The target was the NADH-FMN oxidoreductase RutF, a flavin reductase of the DIM6/NTAB family from Cohaesibacter.

Target sequence: MLKIDGMRLRKAMGQYGTGIAVATTLDGDGAPHGLTINSFNSVSLDPPLVLWSLSHKSGNLNAFSQSDHFAINVLSQQQKEISVRFATPEADRFTDTDWHQGETGSPLLRDVVACLECKVEQMVEGGDHVIFIGRVVAATHLELPPLLYHGGAYHSLGPALD

Starting nanobody, numbered sequentially along the chain: QVQLVESGGGLVQAGGSLRLSCAASRRLSSFSSMAWFRQAPGKEREFVAKIETKDGSTTYGDSVKGRFTISRDNAEYLVYLQMDSLKPEDTAVYYCAALLKLEFDWWPGEEIYWGQGTQVTVSS

Predicted complex (target, then binder):
Amino acid sequence: MLKIDGMRLRKAMGQYGTGIAVATTLDGDGAPHGLTINSFNSVSLDPPLVLWSLSHKSGNLNAFSQSDHFAINVLSQQQKEISVRFATPEADRFTDTDWHQGETGSPLLRDVVACLECKVEQMVEGGDHVIFIGRVVAATHLELPPLLYHGGAYHSLGPALD
Amino acid sequence: QVQLVESGGGLVQAGGSLRLSCAASRRLSSFSSMAWFRQAPGKEREFVAKIETKDGSTTYGDSVKGRFTISRDNAEYLVYLQMDSLKPEDTAVYYCAALLKLEFDWWPGEEIYWGQGTQVTVSS
């Protein structure tokens, strides 16, 4: 049985280019919670399902686990500062961020590339993470270039290939 | 949005002292740590010193330990590098850096903001 070095695994996974999103919800007291993610992916069209995963060590775990809803706010390349804010430990994330409540209650960030409002369909244990599977109940998008992440760095979208 | 501006570089004789300053556009506590790096011609960028913003603890590169001291001002907008007992091999462009530890949903990250650099030249 081969043993995978954690640094080698991280470097390999970092070569898979991703978008950047902010997952958001409300806790039981109605306070907003959110964090930057790059584990977002599609699951199904019918039913309309998406997924993302959250570390068991995250300070946001209780808010997301106890809520029946979340939103996925896919960031534009102009929103790197929002990505950094929602990835910074102990940061005040919502005071200086333009947001409003969506139909499920989840915070929706302004001017995002896409916004998916979800009801929690399932939570699945995945080692040191919990996988959240969401049923998409509302989806919007704008014609904006996305914020990308690859090789441990943020990138903009290059020209389309021929 | 994050700006770091170094100052205080110049020409100094071996054995002399020089103090570099770095002005940050944000309060230093908004970063995880502040650091100085240097790069001599034809060499890779080398770590010089770091100060943790939370508790003020410091770390130094082996080549400068005992000679250089990193510190910050009381208002927490300036970072200093006091350089004593300077040697010709300390000649380099010195860069201020602000390091921000990032926590994504599945892997820790880091953002580094760089200043433009200030030249230090130590003559024999």
């Amino acid at each position: 049985m081969l043993k995978i070095d954690g640094m080698r695994l991280r470097k390999a996974m970092g070569q898979y280019g991703t978008g950047i999103a902010v997952a958001t919800t409300l806790d039981g007291d109605g306070a907003p919670h959110g964090l930057t993610i790059n584990s977002f992916n599609s699951v199904s069209l019918d039913p309309p399902l998406v997924l993302w995963s959250l570390s068991h060590k995250s300070g946001n775990l209780n808010a997301f686990s106890q809520s029946d809803h979340f939103a996925i706010n896919v960031l534009s390349q102009q929103q790197k500062e929002i990505s950094v804010r929602f990835a910074t430990p102990e940061a005040d994330r919502f005071t200086d961020t333009d947001w409003h409540q969506g139909e499920t209650g989840s915070p929706l960030l302004r001017d995002v590339v896409a916004c998916l409002e979800c009801k929690v369909e399932q939570m699945v244990e995945g080692g040191d993470h919990v996988i959240f599977i969401g049923r998409v109940v509302a989806a919007t998008h704008l014609e904006l270039p996305p914020l990308l992440y690859h090789g441990g760095a943020y990138h903009s979208l290059g020209p389309a290939l021929d | 949005q994050v700006q770091l501006v170094e100052s205080g570089g110049g020409l100094v004789q071996a054995g002399g002292s020089l103090r570099l300053s770095c002005a940050a556009s944000r309060r230093l506590s908004s970063f995880s740590s502040m650091a100085w790096f240097r790069q001599a011609p034809g060499k890779e960028r080398e770590f010089v010193a770091k100060i943790e913003t939370k508790d003020g603890s410091t770390t130094y590169g082996d080549s400068v330990k005992g000679r250089f001291t990193i510190s910050r001002d009381n208002a927490e907008y300036l970072v200093y590098l006091q350089m004593d007992s300077l040697k010709p091999e300390d000649t380099a462009v010195y860069y201020c850096a602000a390091l921000l530890k990032l926590e994504f949903d599945w892997w820790p990250g880091e953002e580094i903001y760089w200043g433009q650099g200030t030249q230090v030249t130590v003559s024999s």

All structures and binding effects were computed with a model, and none was measured.

## Candidate 1: positions 105 and 111

With Asp105Ser and Glu111Ile in CDR3, the nanobody was predicted to bind worse than the starting template. Asp105 had hydrogen-bonded to the target's Thr36, Asn38, Ser39 and His129, while Glu111 had formed a salt bridge with target Lys80. Serine has less reach and isoleucine no charge, so either mutation could have been costly. The candidate had no reliable pose to settle the matter.

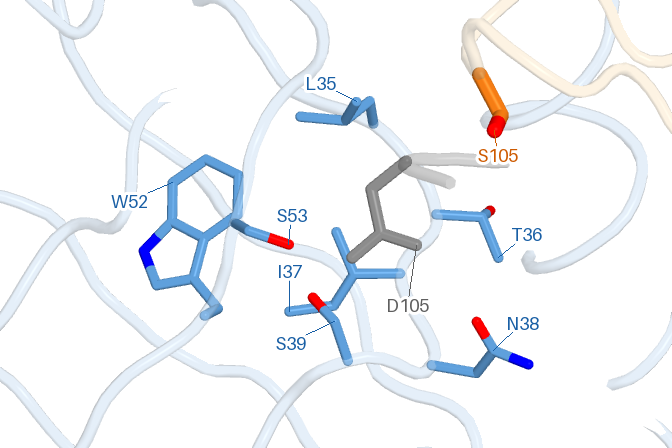
Asp105Ser overlaid on the template's pose near target Thr36, Asn38 and Ser39, with the old side chain gray, the new one orange and target residues blue. Dashes in these pictures mark polar contacts in a single prediction; only those that persist from model to model count as bonds in the text.

## Candidate 2: positions 108 and 111

Pro108Tyr combined with Glu111Ile came out far behind in the prediction. Pro108 had only grazed target Arg10, but proline also restricts a loop's shape. A bulky tyrosine may have disturbed CDR3 while the salt bridge to target Lys80 was again forfeited. The model could not place this candidate reliably.

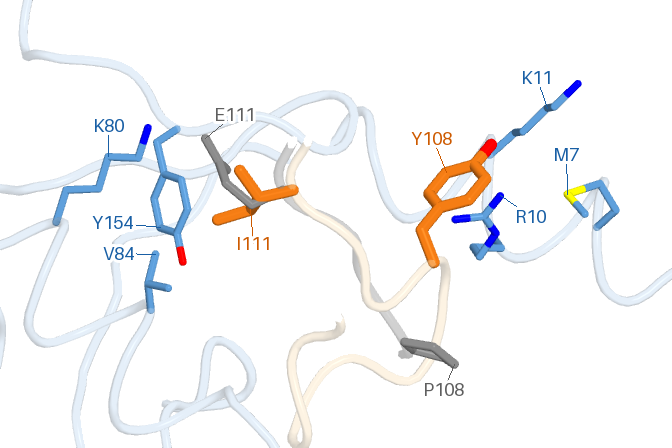
Pro108Tyr and Glu111Ile overlaid on the template's pose near target Arg10 and Lys80.

## Candidate 3: positions 102 and 103

Predicted affinity decreased with Leu102Ile and Glu103Met. In the template, Leu102 rested on the target's helical residues Val84 and Ala87, and Glu103 lay against target Pro89 while making a backbone hydrogen bond with Ala87. Isoleucine branches close to the backbone and might have fitted less well, though the uncertain pose left methionine equally suspect.

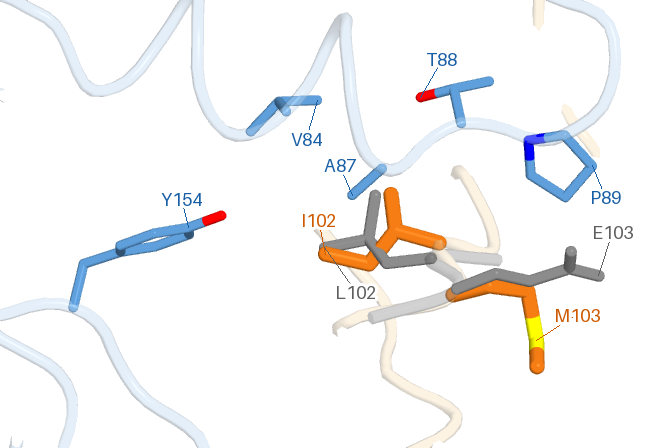
Leu102Ile and Glu103Met beside target Val84, Ala87 and Pro89.

## Candidate 4: positions 104 and 105

The candidate carrying Phe104Arg and Asp105Thr was greatly inferior by the score. Phe104 had nestled among target Ile20, Thr36, Ala87 and Tyr149, a largely nonpolar setting that probably disfavored a charged arginine. Threonine also removed the neighboring carboxylate, a good hydrogen-bond acceptor. No dependable pose emerged.

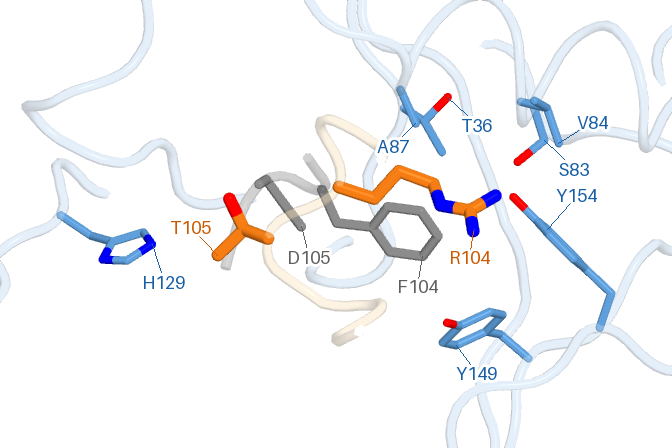
Phe104Arg and Asp105Thr overlaid on the template's pose near target Thr36, Ala87 and Tyr149.

## Candidate 5: positions 102 and 108

Leu102Asn and Pro108Ser caused a large drop in predicted affinity. Asparagine offered a polar amide where leucine had covered the hydrophobic target residues Val84 and Ala87, a plausible mismatch. Serine replaced a proline that made little contact. The binding geometry was uncertain, and the two effects could not be separated.

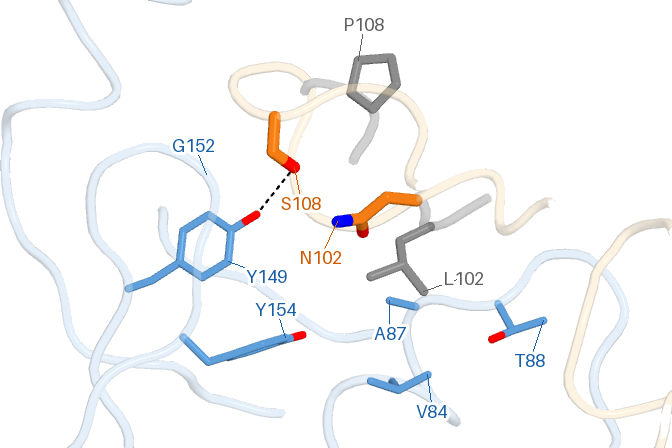
Leu102Asn and Pro108Ser with target Val84, Ala87, Tyr149 and Tyr154.

## Candidate 6: positions 104 and 105

The pair Phe104Tyr and Asp105Glu came out behind in the prediction. Both were conservative, adding a hydroxyl to the ring and a methylene to the acid. Although no trustworthy pose was obtained, the result suggested that the site around target Thr36 had little tolerance for a longer side chain at one or both positions.

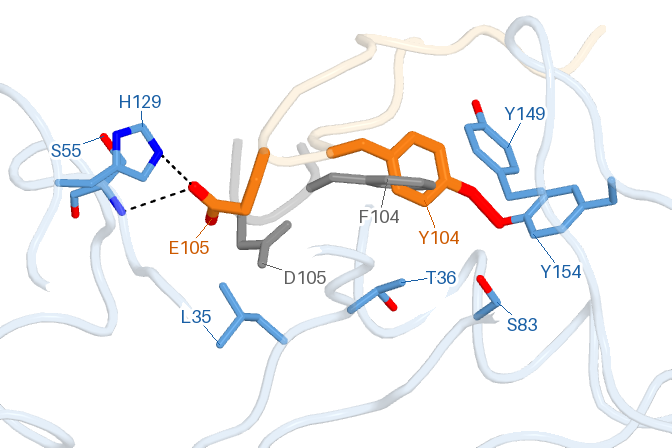
Phe104Tyr and Asp105Glu near target Thr36, His129 and Tyr149.

## Candidate 7: positions 104 and 106

A nanobody bearing Phe104Asn and Trp106Leu was predicted to bind much worse. It gave up two aromatic rings, that of Phe104 against target Ile20 and Tyr149 and that of Trp106 against target Met13 and His129. The smaller replacements presumably buried less surface, but their placement remained unresolved.

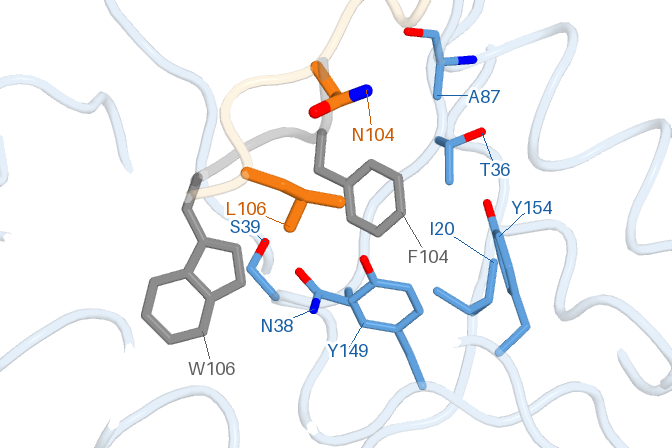
Phe104Asn and Trp106Leu overlaid on the template's pose near target Ile20, Thr36 and Tyr149.

## Candidate 8: positions 102 and 104

Leu102Tyr with Phe104Gly was far inferior by the score. Glycine removed the whole side chain that had lain between target Ile20 and Tyr149, and probably loosened the loop. With that change present and no reliable pose, little could be learned about tyrosine against target Val84 and Ala87.

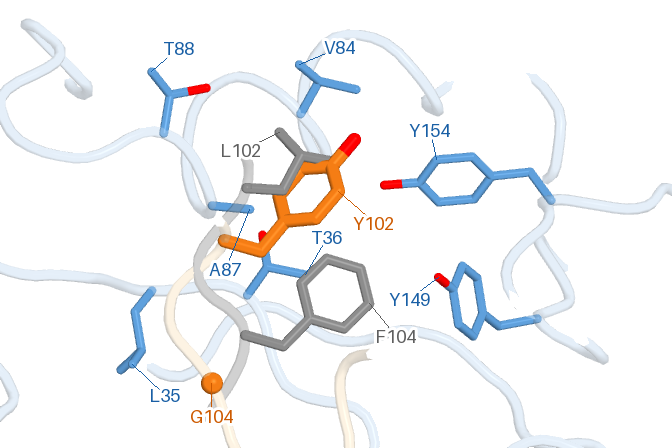
Leu102Tyr and Phe104Gly near target Val84, Ala87 and Tyr149.

## Candidate 9: positions 26 and 102

Predicted affinity increased with Arg26Ile in CDR1 and Leu102Phe in CDR3. Phe102 kept leucine's contacts with target Val84 and Ala87 and also reached Thr88 and Tyr154, suggesting that a broader hydrophobic face suited this patch. Ile26 brushed target Asp96, whereas arginine had made no stable contact. The binder's Arg27 gained a salt bridge with target Asp92, although Asp105 lost two hydrogen bonds. Neither mutation was tested alone, and both entered the template.

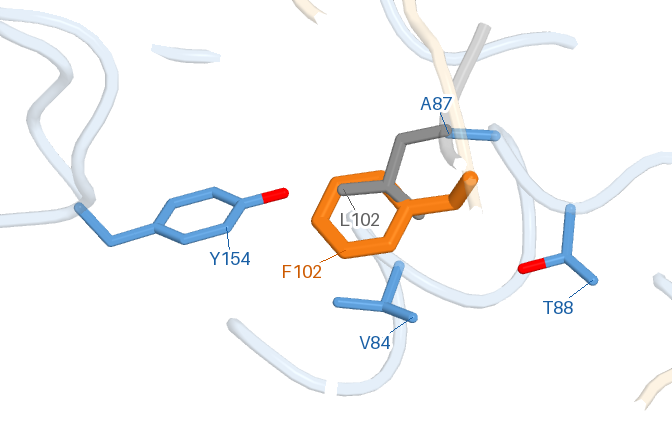
Leu102Phe against target Val84, Ala87, Thr88 and Tyr154.

## Candidate 10: positions 27 and 100

Adding Arg27Thr and Leu100Ala put the candidate ahead in the prediction. The pose shifted. Thr27 gave up arginine's salt bridge but lay against target Asp92, and its backbone hydrogen-bonded to target Asp96. Ala100 only skimmed target Thr88, on which leucine had rested. The smaller side chains may have let CDR1 settle closer, since the binder's Ser29 gained a backbone hydrogen bond with Asp92 and Ile26 now packed against Asp96. Despite some lost contacts at binder Asp105 and Trp107, this became the template.

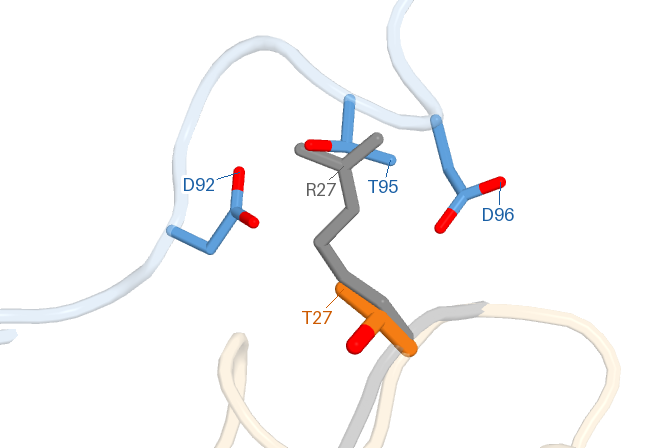
Arg27Thr near target Asp92, Thr95 and Asp96, with the previous binder overlaid on the new pose.

## Candidate 11: positions 26 and 101

Ile26Leu and Lys101Leu sharply decreased predicted affinity. The contacts did not explain this. Leu26 touched target Asp96 as isoleucine had, and Leu101 in CDR3, like lysine, stayed at the fringe of target Thr88 and Pro89.

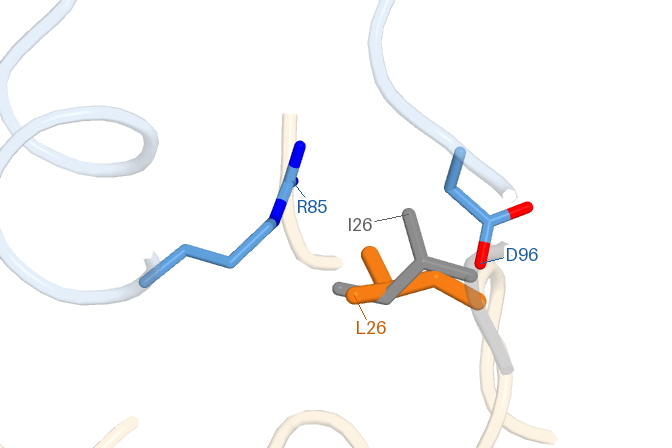
Ile26Leu near target Arg85 and Asp96.

## Candidate 12: positions 107 and 113

With Trp107Phe and Tyr113His, both in CDR3, the candidate was inferior by the score. Trp107 had spanned target Met7, Arg10 and Lys11, but phenylalanine reached only the latter two. His113 preserved tyrosine's contact with target Glu81. Reduced coverage by the smaller rings was a plausible cause.

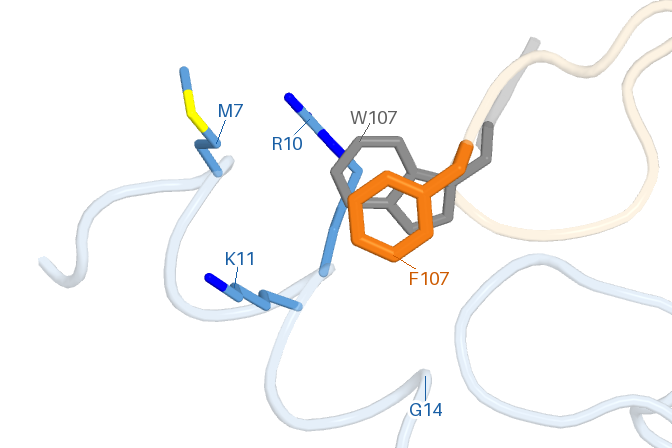
Trp107Phe beside target Met7, Arg10 and Lys11.

## Candidate 13: positions 99 and 108

The CDR3 mutations Leu99Ile and Pro108Asn yielded a nanobody predicted to bind better. Position 99 made no lasting target contact before or after, and Asn108 merely brushed target Tyr149, so any benefit was probably indirect, through loop shape. The binder's Asp105 traded its previous contacts with target Asn38 for hydrogen bonds to the backbone of Asn38 and Ser39. Trp106 gained target Leu9, while Phe102 lost target Thr88. Both mutations were carried forward.

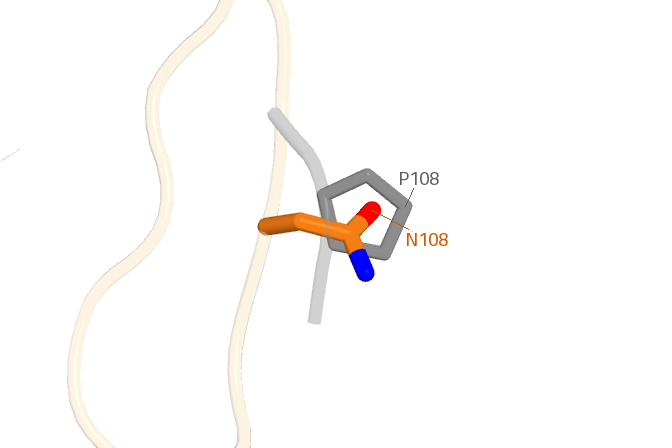
Pro108Asn, with no target residue close enough to be drawn.

## Candidate 14: positions 32 and 107

Ser32Ile in CDR1, together with Trp107Phe, came out far behind in the prediction. In this template, Trp107 covered target Arg10, Met13, Gly14 and Tyr149 and hydrogen-bonded to Asn38. Phenylalanine, which lacks the indole NH, lost that bond and the contacts with Arg10 and Met13. Position 32 remained marginal to target Thr88. The result again suggested a need for tryptophan, though Ile32 may have contributed.

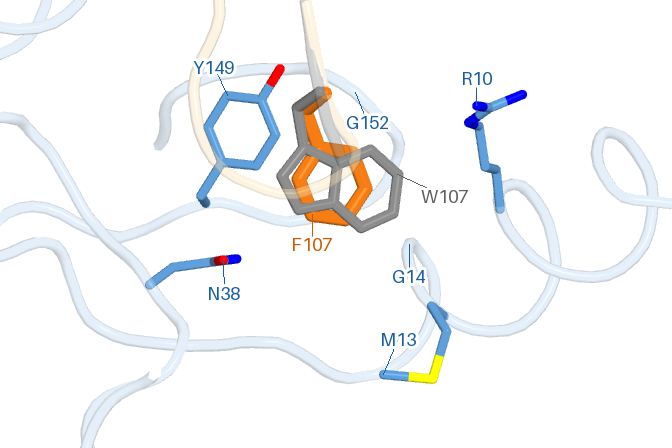
Trp107Phe among target Arg10, Met13, Gly14, Asn38 and Tyr149.

## Candidate 15: positions 26 and 32

Predicted affinity fell steeply with Ile26Pro and Ser32Tyr. Ile26 had rested on target Asp96, and Ser32 had lain at the edge of target Thr88. A constrained proline or a bulky tyrosine could have distorted CDR1, but the pose was too uncertain to tell.

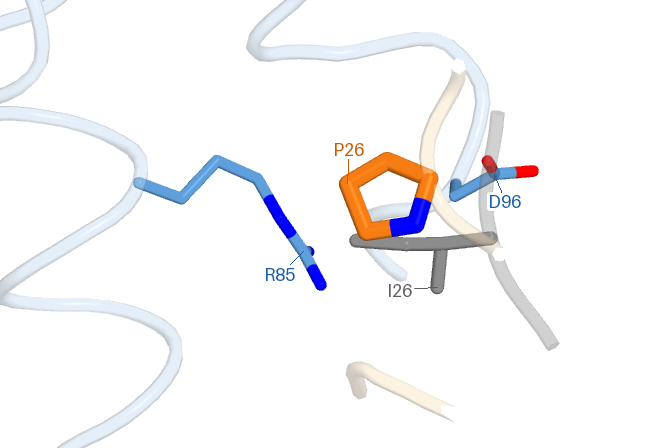
Ile26Pro near target Arg85 and Asp96.

## What the predictions favored

Candidate 13 was the best overall, with a confidently modelled interface, and was predicted to bind far better than the starting nanobody. It carried Arg26Ile, Arg27Thr, Leu99Ile, Leu100Ala, Leu102Phe and Pro108Asn.

Final sequence: QVQLVESGGGLVQAGGSLRLSCAASITLSSFSSMAWFRQAPGKEREFVAKIETKDGSTTYGDSVKGRFTISRDNAEYLVYLQMDSLKPEDTAVYYCAAIAKFEFDWWNGEEIYWGQGTQVTVSS

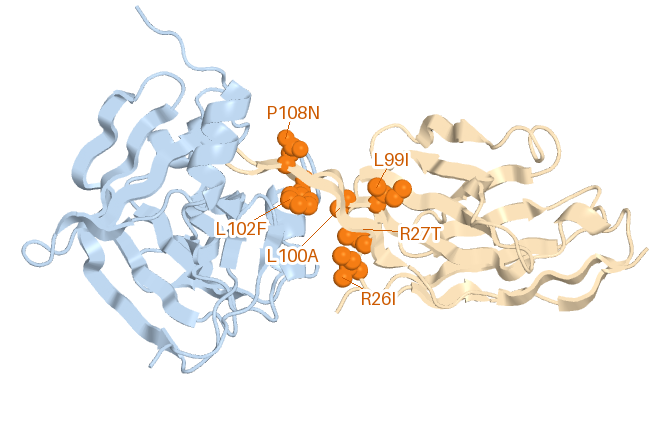
The final complex, with the target pale blue, the binder pale orange and the side chains that differ from the start as orange spheres.

The predictions favored an aromatic CDR3 core. This comprised Phe102 on target Val84, Ala87 and Tyr154, Phe104 among target Ile20, Thr36 and Tyr149, and tryptophans at 106 and 107 against the target helix bearing Arg10 and Met13. Polar anchors accompanied it: the short acid Asp105 at the backbone of target Asn38 and Ser39, the backbone of Glu103 at target Ala87, and Glu111 paired with target Lys80.

At the target's acidic loop, the favored CDR1 had uncharged, β-branched residues at 26 and 27 and made hydrogen bonds involving the backbone with Asp92 and Asp96. The binder's Lys54 paired with target Glu90, and its Tyr77 hydrogen-bonded to Asp96. Within CDR3, isoleucine at 99, a small residue at 100 and asparagine at 108 accompanied the gains.

Because mutations always came in pairs, individual preferences remained inferences. The predictions argued against replacing Phe104, Asp105 or Ile26, shrinking either tryptophan, removing the charge at 111, placing a small polar residue at 102, or adding bulk at 32.